Mutating a minibinder against a nuclear transport factor 2 family protein

An isoleucine on a helix of the target, a nuclear transport factor 2 family protein from Pseudomonadota, lies amid the site covered by this 82-residue minibinder. All structures and outcomes here come from computer prediction, with nothing measured in a lab.

Target: MQNLPPVLVAYFDAANTQNVDAFVACFTPDAQVKDENSIHQGHENIAIWNRGVNKKYNCMHVVKSWDQTNGGADAGVEVSGTFPGSPVNLTFRFTLLDDKISALEIG

Starting binder: GLSPAELVAEVFRRKYREYRGRPRFEGDYTQFYYELRDFLRENGFPDVTLEDLDEAHDLFFDLLDAGASEEELVEAALERFR

Here is the predicted structure of the unmutated complex.
Amino acid sequence: MQNLPPVLVAYFDAANTQNVDAFVACFTPDAQVKDENSIHQGHENIAIWNRGVNKKYNCMHVVKSWDQTNGGADAGVEVSGTFPGSPVNLTFRFTLLDDKISALEIG
Amino acid sequence: GLSPAELVAEVFRRKYREYRGRPRFEGDYTQFYYELRDFLRENGFPDVTLEDLDEAHDLFFDLLDAGASEEELVEAALERFR
């Protein structure tokens, strides 16, 4: 089975352990996260976004599938948490630059 | 200039008025952090940390969920961040 890029392994591990510093370290300094029509740009805002999501939903992520794309990867992720309708399957669309995440869109 | 406690209390007042009667939704947690950080920085406290923001965030939402009035939220901020 093809290995998920190491930075994405680190991303999901940090997300699942709620390690905000490790989470942020996966991103380029000017990276952009788009989640539910909100945009979180830069390390400081990405840290705030991750902390807010952790406090609200306490999510766990299981990568079910992934494909290499032109410039990154798309992952099919089962997300569970304290929200109604858990678990849900979402697509995490990553753009990678220099072995870091430069863009992420979740939908 | 206003003290940190007075600035936090003003944010509590503004967010209470915005959120009263609204169901909770995912964006509220992140937007509270952004508004508080920006307000503190604009008013003389540029070194505010994520941990500082967490304390205010938890106080606000715990009291809001417990049914606190606007005045109770304001007084709690003034006392906690004195």

Mutations are always in the binder. Each candidate is compared with the template, the best design so far.

Q: The first candidate carries L7->A and H57->F. L7, in helix 1, has no steady target contact; H57, in helix 3, rests against target K55. Is predicted binding better or worse?

A: Better, and this becomes the template. A7 makes no steady contact, while F57 keeps the packing on K55 and binder Y33 loses it. Phenylalanine may suit the lysine's hydrocarbon stem, though neither mutation is tested alone.

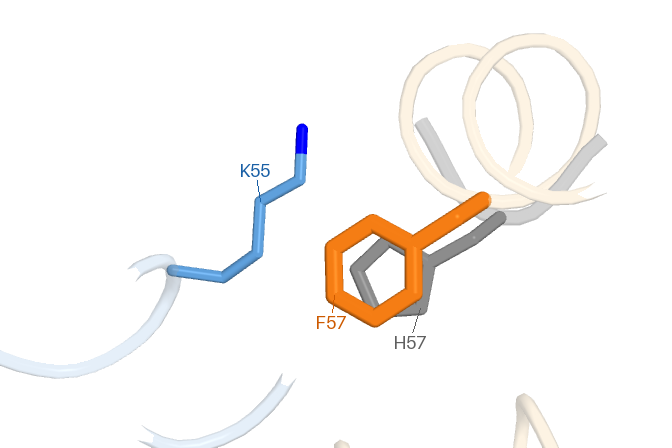
H57->F beside target K55, with the old side chain gray, the new one orange and target residues blue. Dashes in these pictures mark polar contacts in a single prediction; only those that persist from model to model count as bonds in the text.

Q: Y29, in helix 2, lies against target G52, K55 and K56. R37, on the same helix, salt-bridges target E44, hydrogen-bonds to N45 and touches I48. F57 meets target K55. Do Y29->W, R37->N and F57->Y improve modelled complementarity?

A: No, predicted binding worsens sharply, and no reliable pose emerges. Asparagine cannot supply arginine's charge or reach, and the larger rings may crowd the interface.

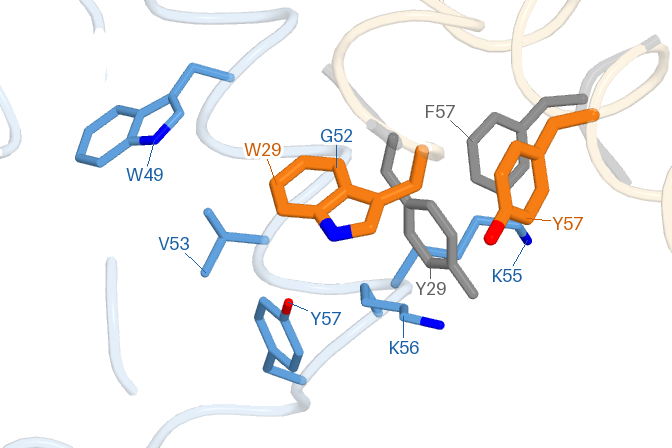
Y29->W and F57->Y near target G52, K55, K56 and Y57.

Q: T30, in helix 2, grazes target H40, I48, W49, G52 and V53, while R37 engages E44, N45 and I48. How do T30->S and R37->K alter predicted recognition?

A: It worsens greatly. K37 keeps the E44 salt bridge and I48 packing but loses the N45 hydrogen bond, and S30 only brushes the target. Charge alone may not replace arginine's hydrogen-bonding head, although threonine's lost methyl could also matter.

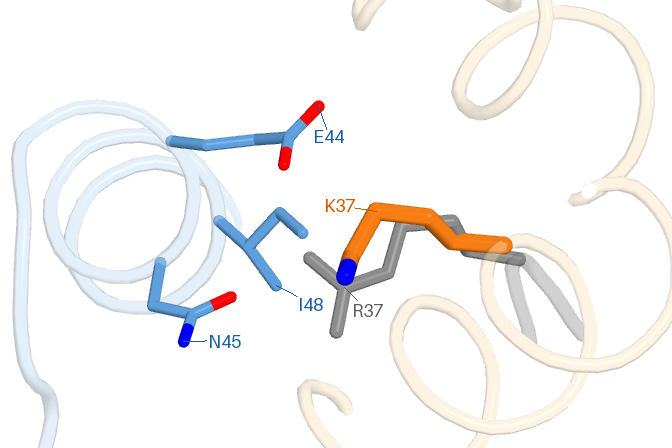
R37->K with target E44, N45 and I48.

Q: Y33, in helix 2, covers target I48, R51 and G52. E51, in helix 3, just brushes target R51. What is the predicted effect of Y33->A with E51->A?

A: Negative, and strongly so. The complex cannot be modelled with confidence. Removing the ring probably leaves a gap over the target helix, and a charge complementary to R51 goes too.

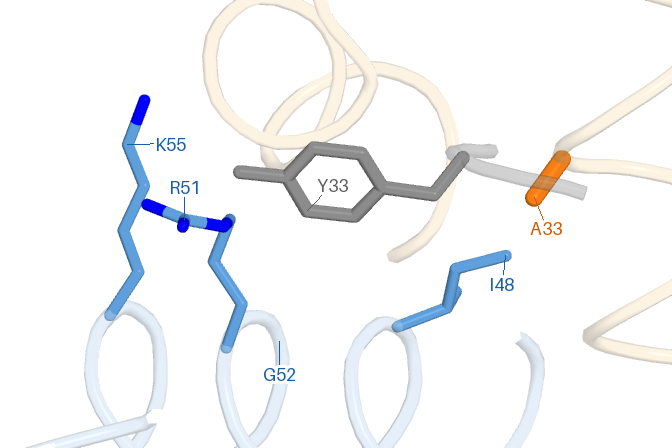
Y33->A with target I48, R51, G52 and K55.

Q: The backbone of loop residue F25 hydrogen-bonds to target K56, and Y33 sits over I48, R51 and G52. True or false: F25->Y with Y33->D is predicted to favor binding.

A: False; predicted binding falls steeply, with no dependable pose. Despite the basic residues nearby, a short, charged aspartate seems a poor cover for isoleucine and glycine. The share due to Y25 is unknown.

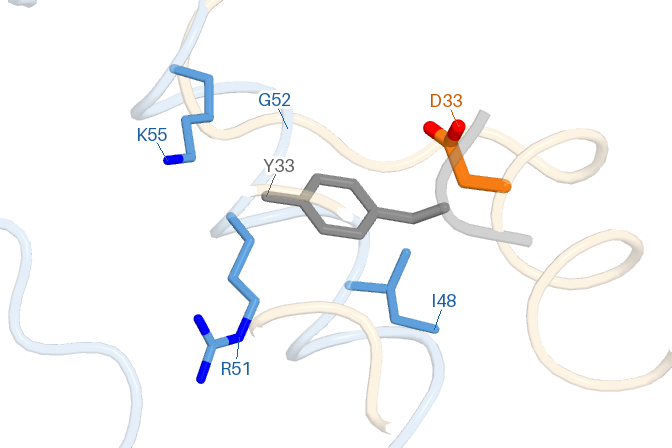
Y33->D laid onto the template's pose, near target I48, R51, G52 and K55.

Q: Loop residue E26 sits near the like-charged target E36 and makes a backbone hydrogen bond to K56. L50, in helix 3, leans on target I48 and R51. Is a candidate with E26->S and L50->E expected to bind better or worse?

A: Worse. S26 has no steady contact. E50 touches and salt-bridges R51 but leaves I48. The new charge pair apparently fails to repay the lost nonpolar contact and hydrogen bond.

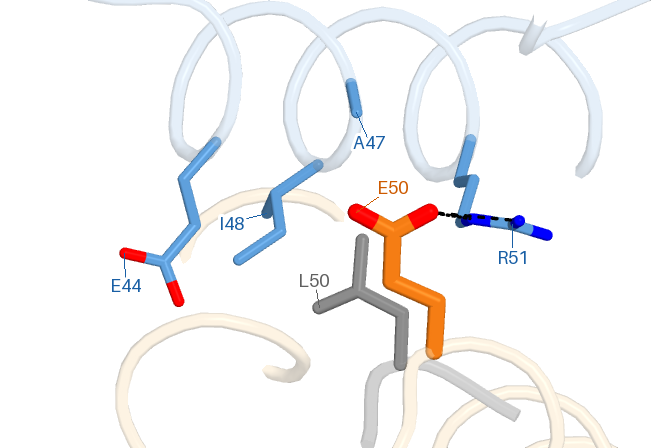
L50->E with target E44, A47, I48 and R51.

Q: L50 contacts target I48 and R51, and D54, also in helix 3, salt-bridges R51. Do L50->V and D54->P improve the modelled fit?

A: No, predicted binding is far worse, and the binder's placement is uncertain. Proline removes the charge and probably distorts the helix, while valine has less reach than leucine.

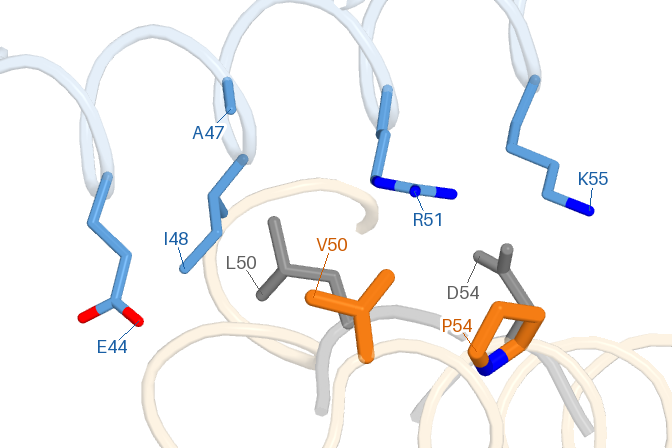
L50->V and D54->P laid onto the template's pose, near target I48, R51 and K55.

Q: Q31, in helix 2, has no steady target contact, while D54 pairs with target R51. How do Q31->S and D54->Y change predicted recognition?

A: It deteriorates badly, leaving no trustworthy pose. Both replacements of D54 discard its negative charge, which suggests the salt bridge matters, though each comes with a second mutation.

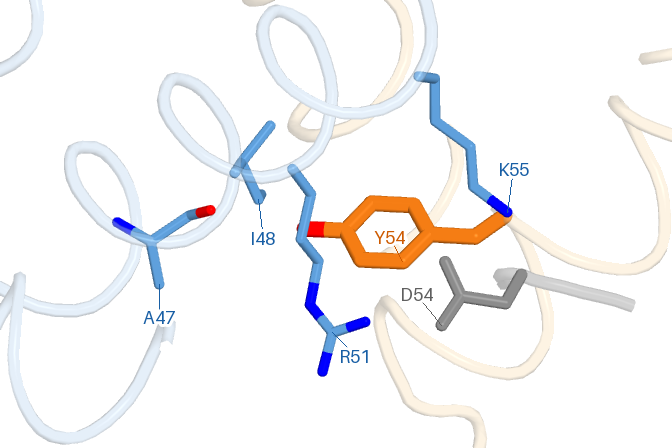
D54->Y laid onto the template's pose, near target A47, I48, R51 and K55.

Q: Y33 rests on target I48, R51 and G52, and binder E51 skims target R51. What is the predicted effect of Y33->W with E51->A?

A: Negative, by a wide margin, and the pose is unresolved. Tryptophan may be too bulky for a space that fits tyrosine. However, E51->A also accompanies the alanine at 33 and could contribute to both losses.

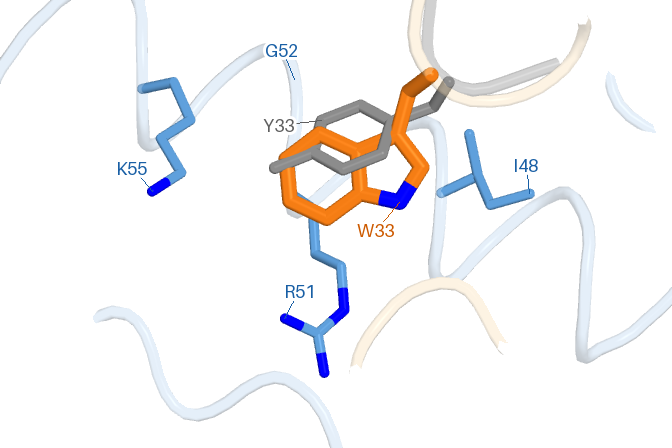
Y33->W laid onto the template's pose, near target I48, R51, G52 and K55.

Q: Y34, in helix 2, hydrogen-bonds to target H40 and the N45 backbone and packs against both residues and I48. R37 engages target E44, N45 and I48. True or false: Y34->W with R37->F is predicted to favor binding.

A: False; predicted binding drops heavily, and no convincing complex forms. Losing both the hydroxyl and the positive charge probably dismantles the polar network around H40, E44 and N45.

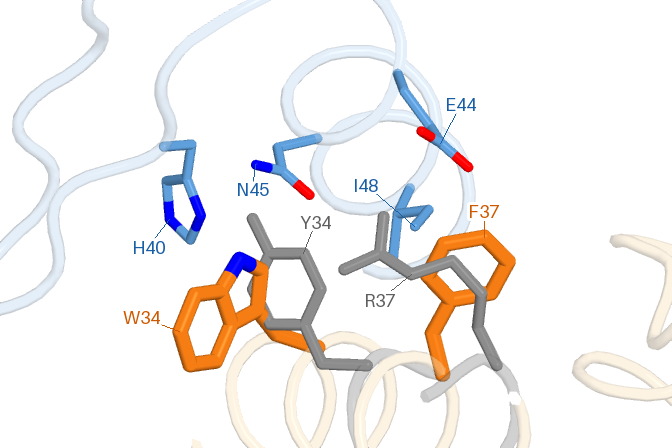
Y34->W and R37->F with target H40, E44, N45 and I48.

Q: T30 lightly touches the target around W49 and G52, and Y34 spans target H40, N45 and I48. With T30->Y and Y34->S, is predicted binding better or worse?

A: Far worse, with no credible pose. A ring at 30 may collide with the target helix, while serine at 34 is probably too short to replace tyrosine.

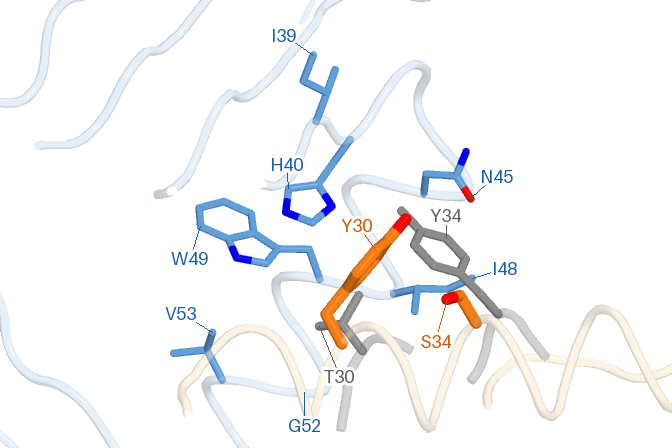
T30->Y and Y34->S near target H40, N45, I48, W49 and G52.

Q: F25 bonds through its backbone to target K56, and F57 lies on K55. Do F25->N and F57->W improve modelled complementarity?

A: No, predicted binding worsens. N25 has no steady contact. W57 still meets K55, but binder Y29 loses target G52 and K55, perhaps displaced by the larger ring or a shifted loop.

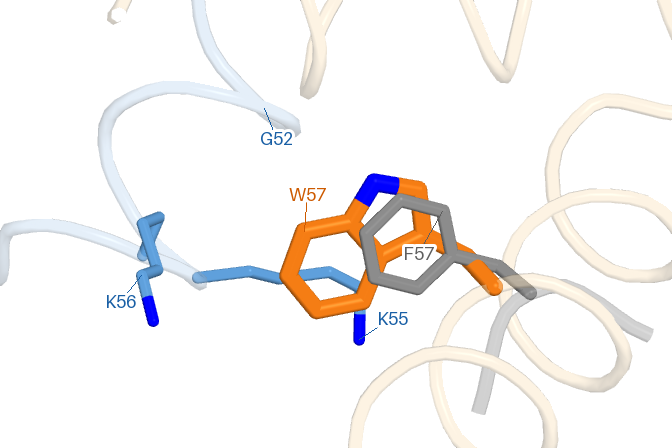
F57->W with target G52, K55 and K56.

Q: Loop residue G27 hardly reaches target K56, and T30 grazes H40, I48, W49, G52 and V53. How do G27->V and T30->I alter predicted recognition?

A: It improves, giving a new template. V27 makes a backbone hydrogen bond to K56, and I30 settles against W49 and G52, although binder Y29 loses G52. Valine may steady the loop, and isoleucine adds nonpolar contact; their shares cannot be separated.

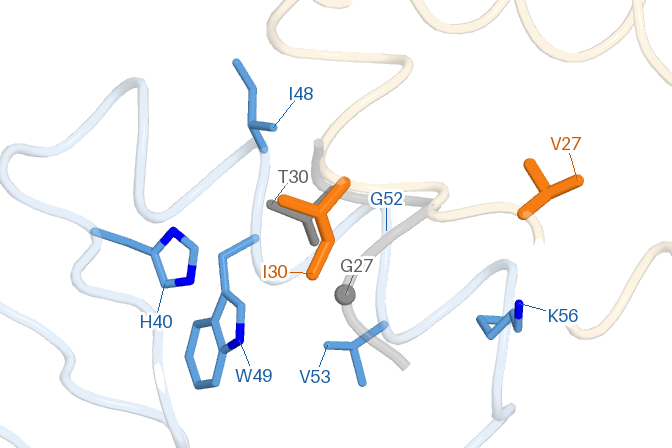
G27->V and T30->I near target I48, W49, G52 and K56.

Q: I30 now presses on target W49 and G52. E35 in helix 2 and D47 in a loop have no steady target contact. What is the predicted effect of I30->T, E35->D and D47->G?

A: Positive, and this becomes the template. T30 packs against I48 and W49, and binder Y29 regains G52, so threonine may fit more comfortably. D35 and G47 make no steady contact, leaving any contribution from them unexplained. V27 stays, so the previous gain may owe more to it than to isoleucine.

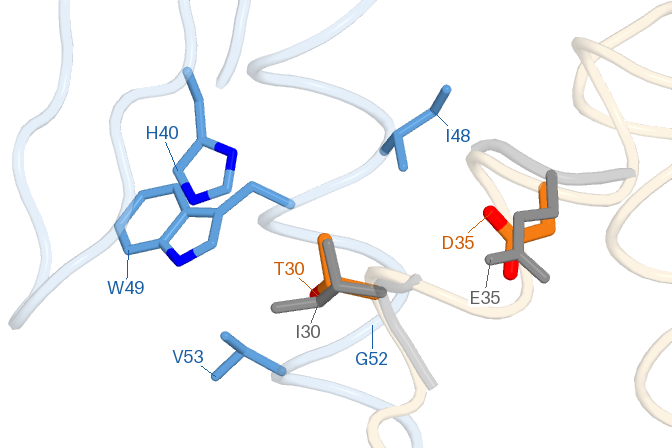
I30->T and E35->D, with target H40, I48, W49, G52 and V53.

Q: Loop residue D28 brushes target K56, while Y34 hydrogen-bonds to H40 and lies against H40, N45 and I48. True or false: D28->N with Y34->K is predicted to favor binding.

A: False; predicted binding declines. K34 keeps a hydrogen bond to H40 but none of the packing, suggesting that the ring matters. N28 has no steady contact, and a salt bridge that binder E51 makes to target R51 in this template disappears.

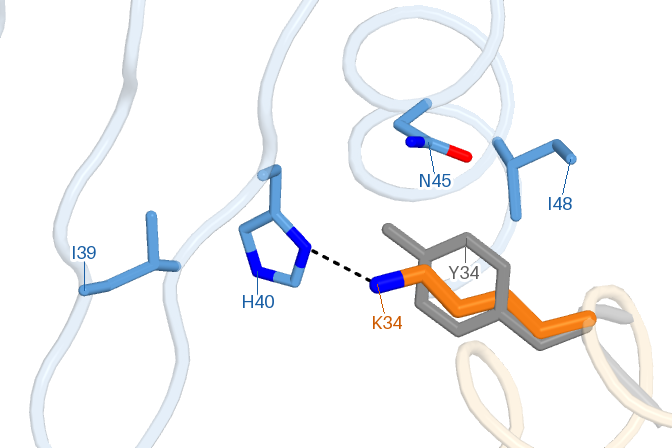
Y34->K with target I39, H40, N45 and I48.

Q: F25 offers its backbone to target K56, and L50 nestles against I48 and R51. Should F25->L with L50->H bind better or worse in the prediction?

A: Worse. L25 keeps the hydrogen bond and adds contact with target P84. H50 touches E44 and R51 but not I48, which binder T30 also loses. Uncovering that isoleucine plausibly outweighs the gains.

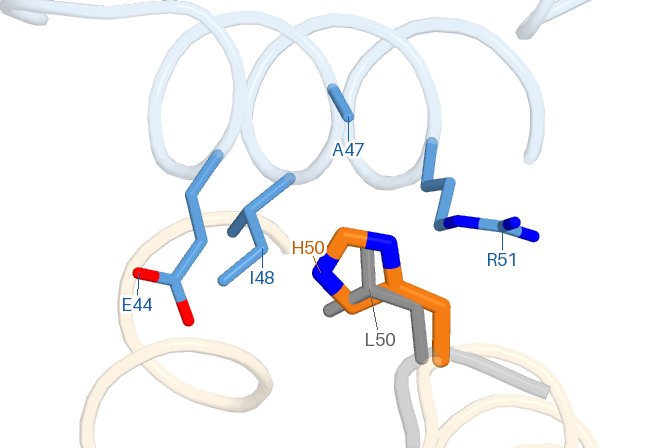
L50->H with target E44, A47, I48 and R51.

Q: R41, in helix 2, salt-bridges target E44, and L50 meets I48 and R51. Do R41->K and L50->E improve modelled complementarity?

A: No, predicted binding weakens. K41 preserves the E44 bridge. E50 bridges R51 but again gives up I48, and it approaches the like-charged target D21. Binder E51 loses its own bridge to R51, so the new charge pair may merely replace an existing one.

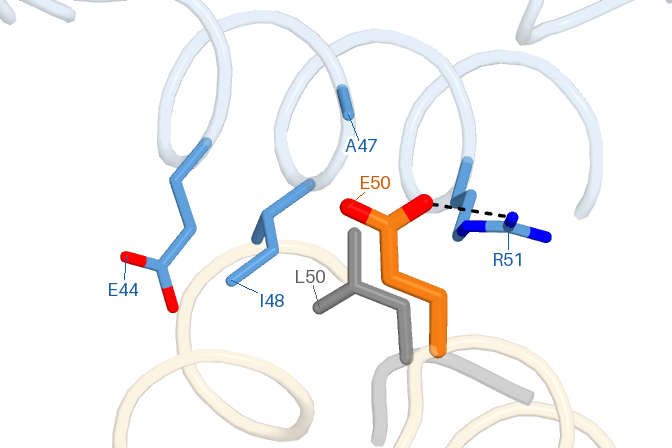
L50->E with target E44, A47, I48 and R51.

The best design carries L7->A, G27->V, E35->D, D47->G and H57->F, with threonine restored at 30. Its modelled interface is confident, and it is predicted to bind far better than the start.

Final binder: GLSPAEAVAEVFRRKYREYRGRPRFEVDYTQFYYDLRDFLRENGFPGVTLEDLDEAFDLFFDLLDAGASEEELVEAALERFR

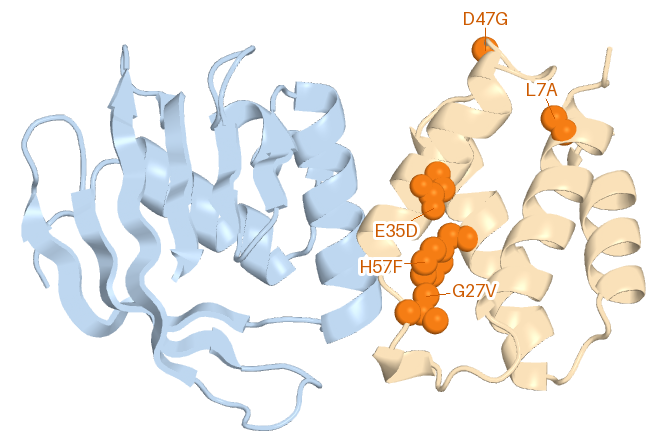
The final complex, with the target pale blue, the binder pale orange and side chains that differ from the start as orange spheres.

The predictions favor a binder that surrounds target I48 with nonpolar surface, using tyrosine rings at 33 and 34, leucine at 50 and a compact threonine at 30, which also meets W49. Binder Y29 and F57 cover the target's K55 region, while the loop backbone at 25 and 27 hydrogen-bonds to K56. Around this center, the favored design pairs binder Y34 with target H40, binder R37 with target E44 and N45, and binder R41 with target E44. Acidic side chains at binder 51, 54 and 58 face target R51 and K55.

The predictions disfavor candidates that swap the interface rings for tryptophan or small residues, replace R37 or D54, or trade L50 for a polar side chain. Because mutations always come in combination, these preferences are inferences from recurring patterns.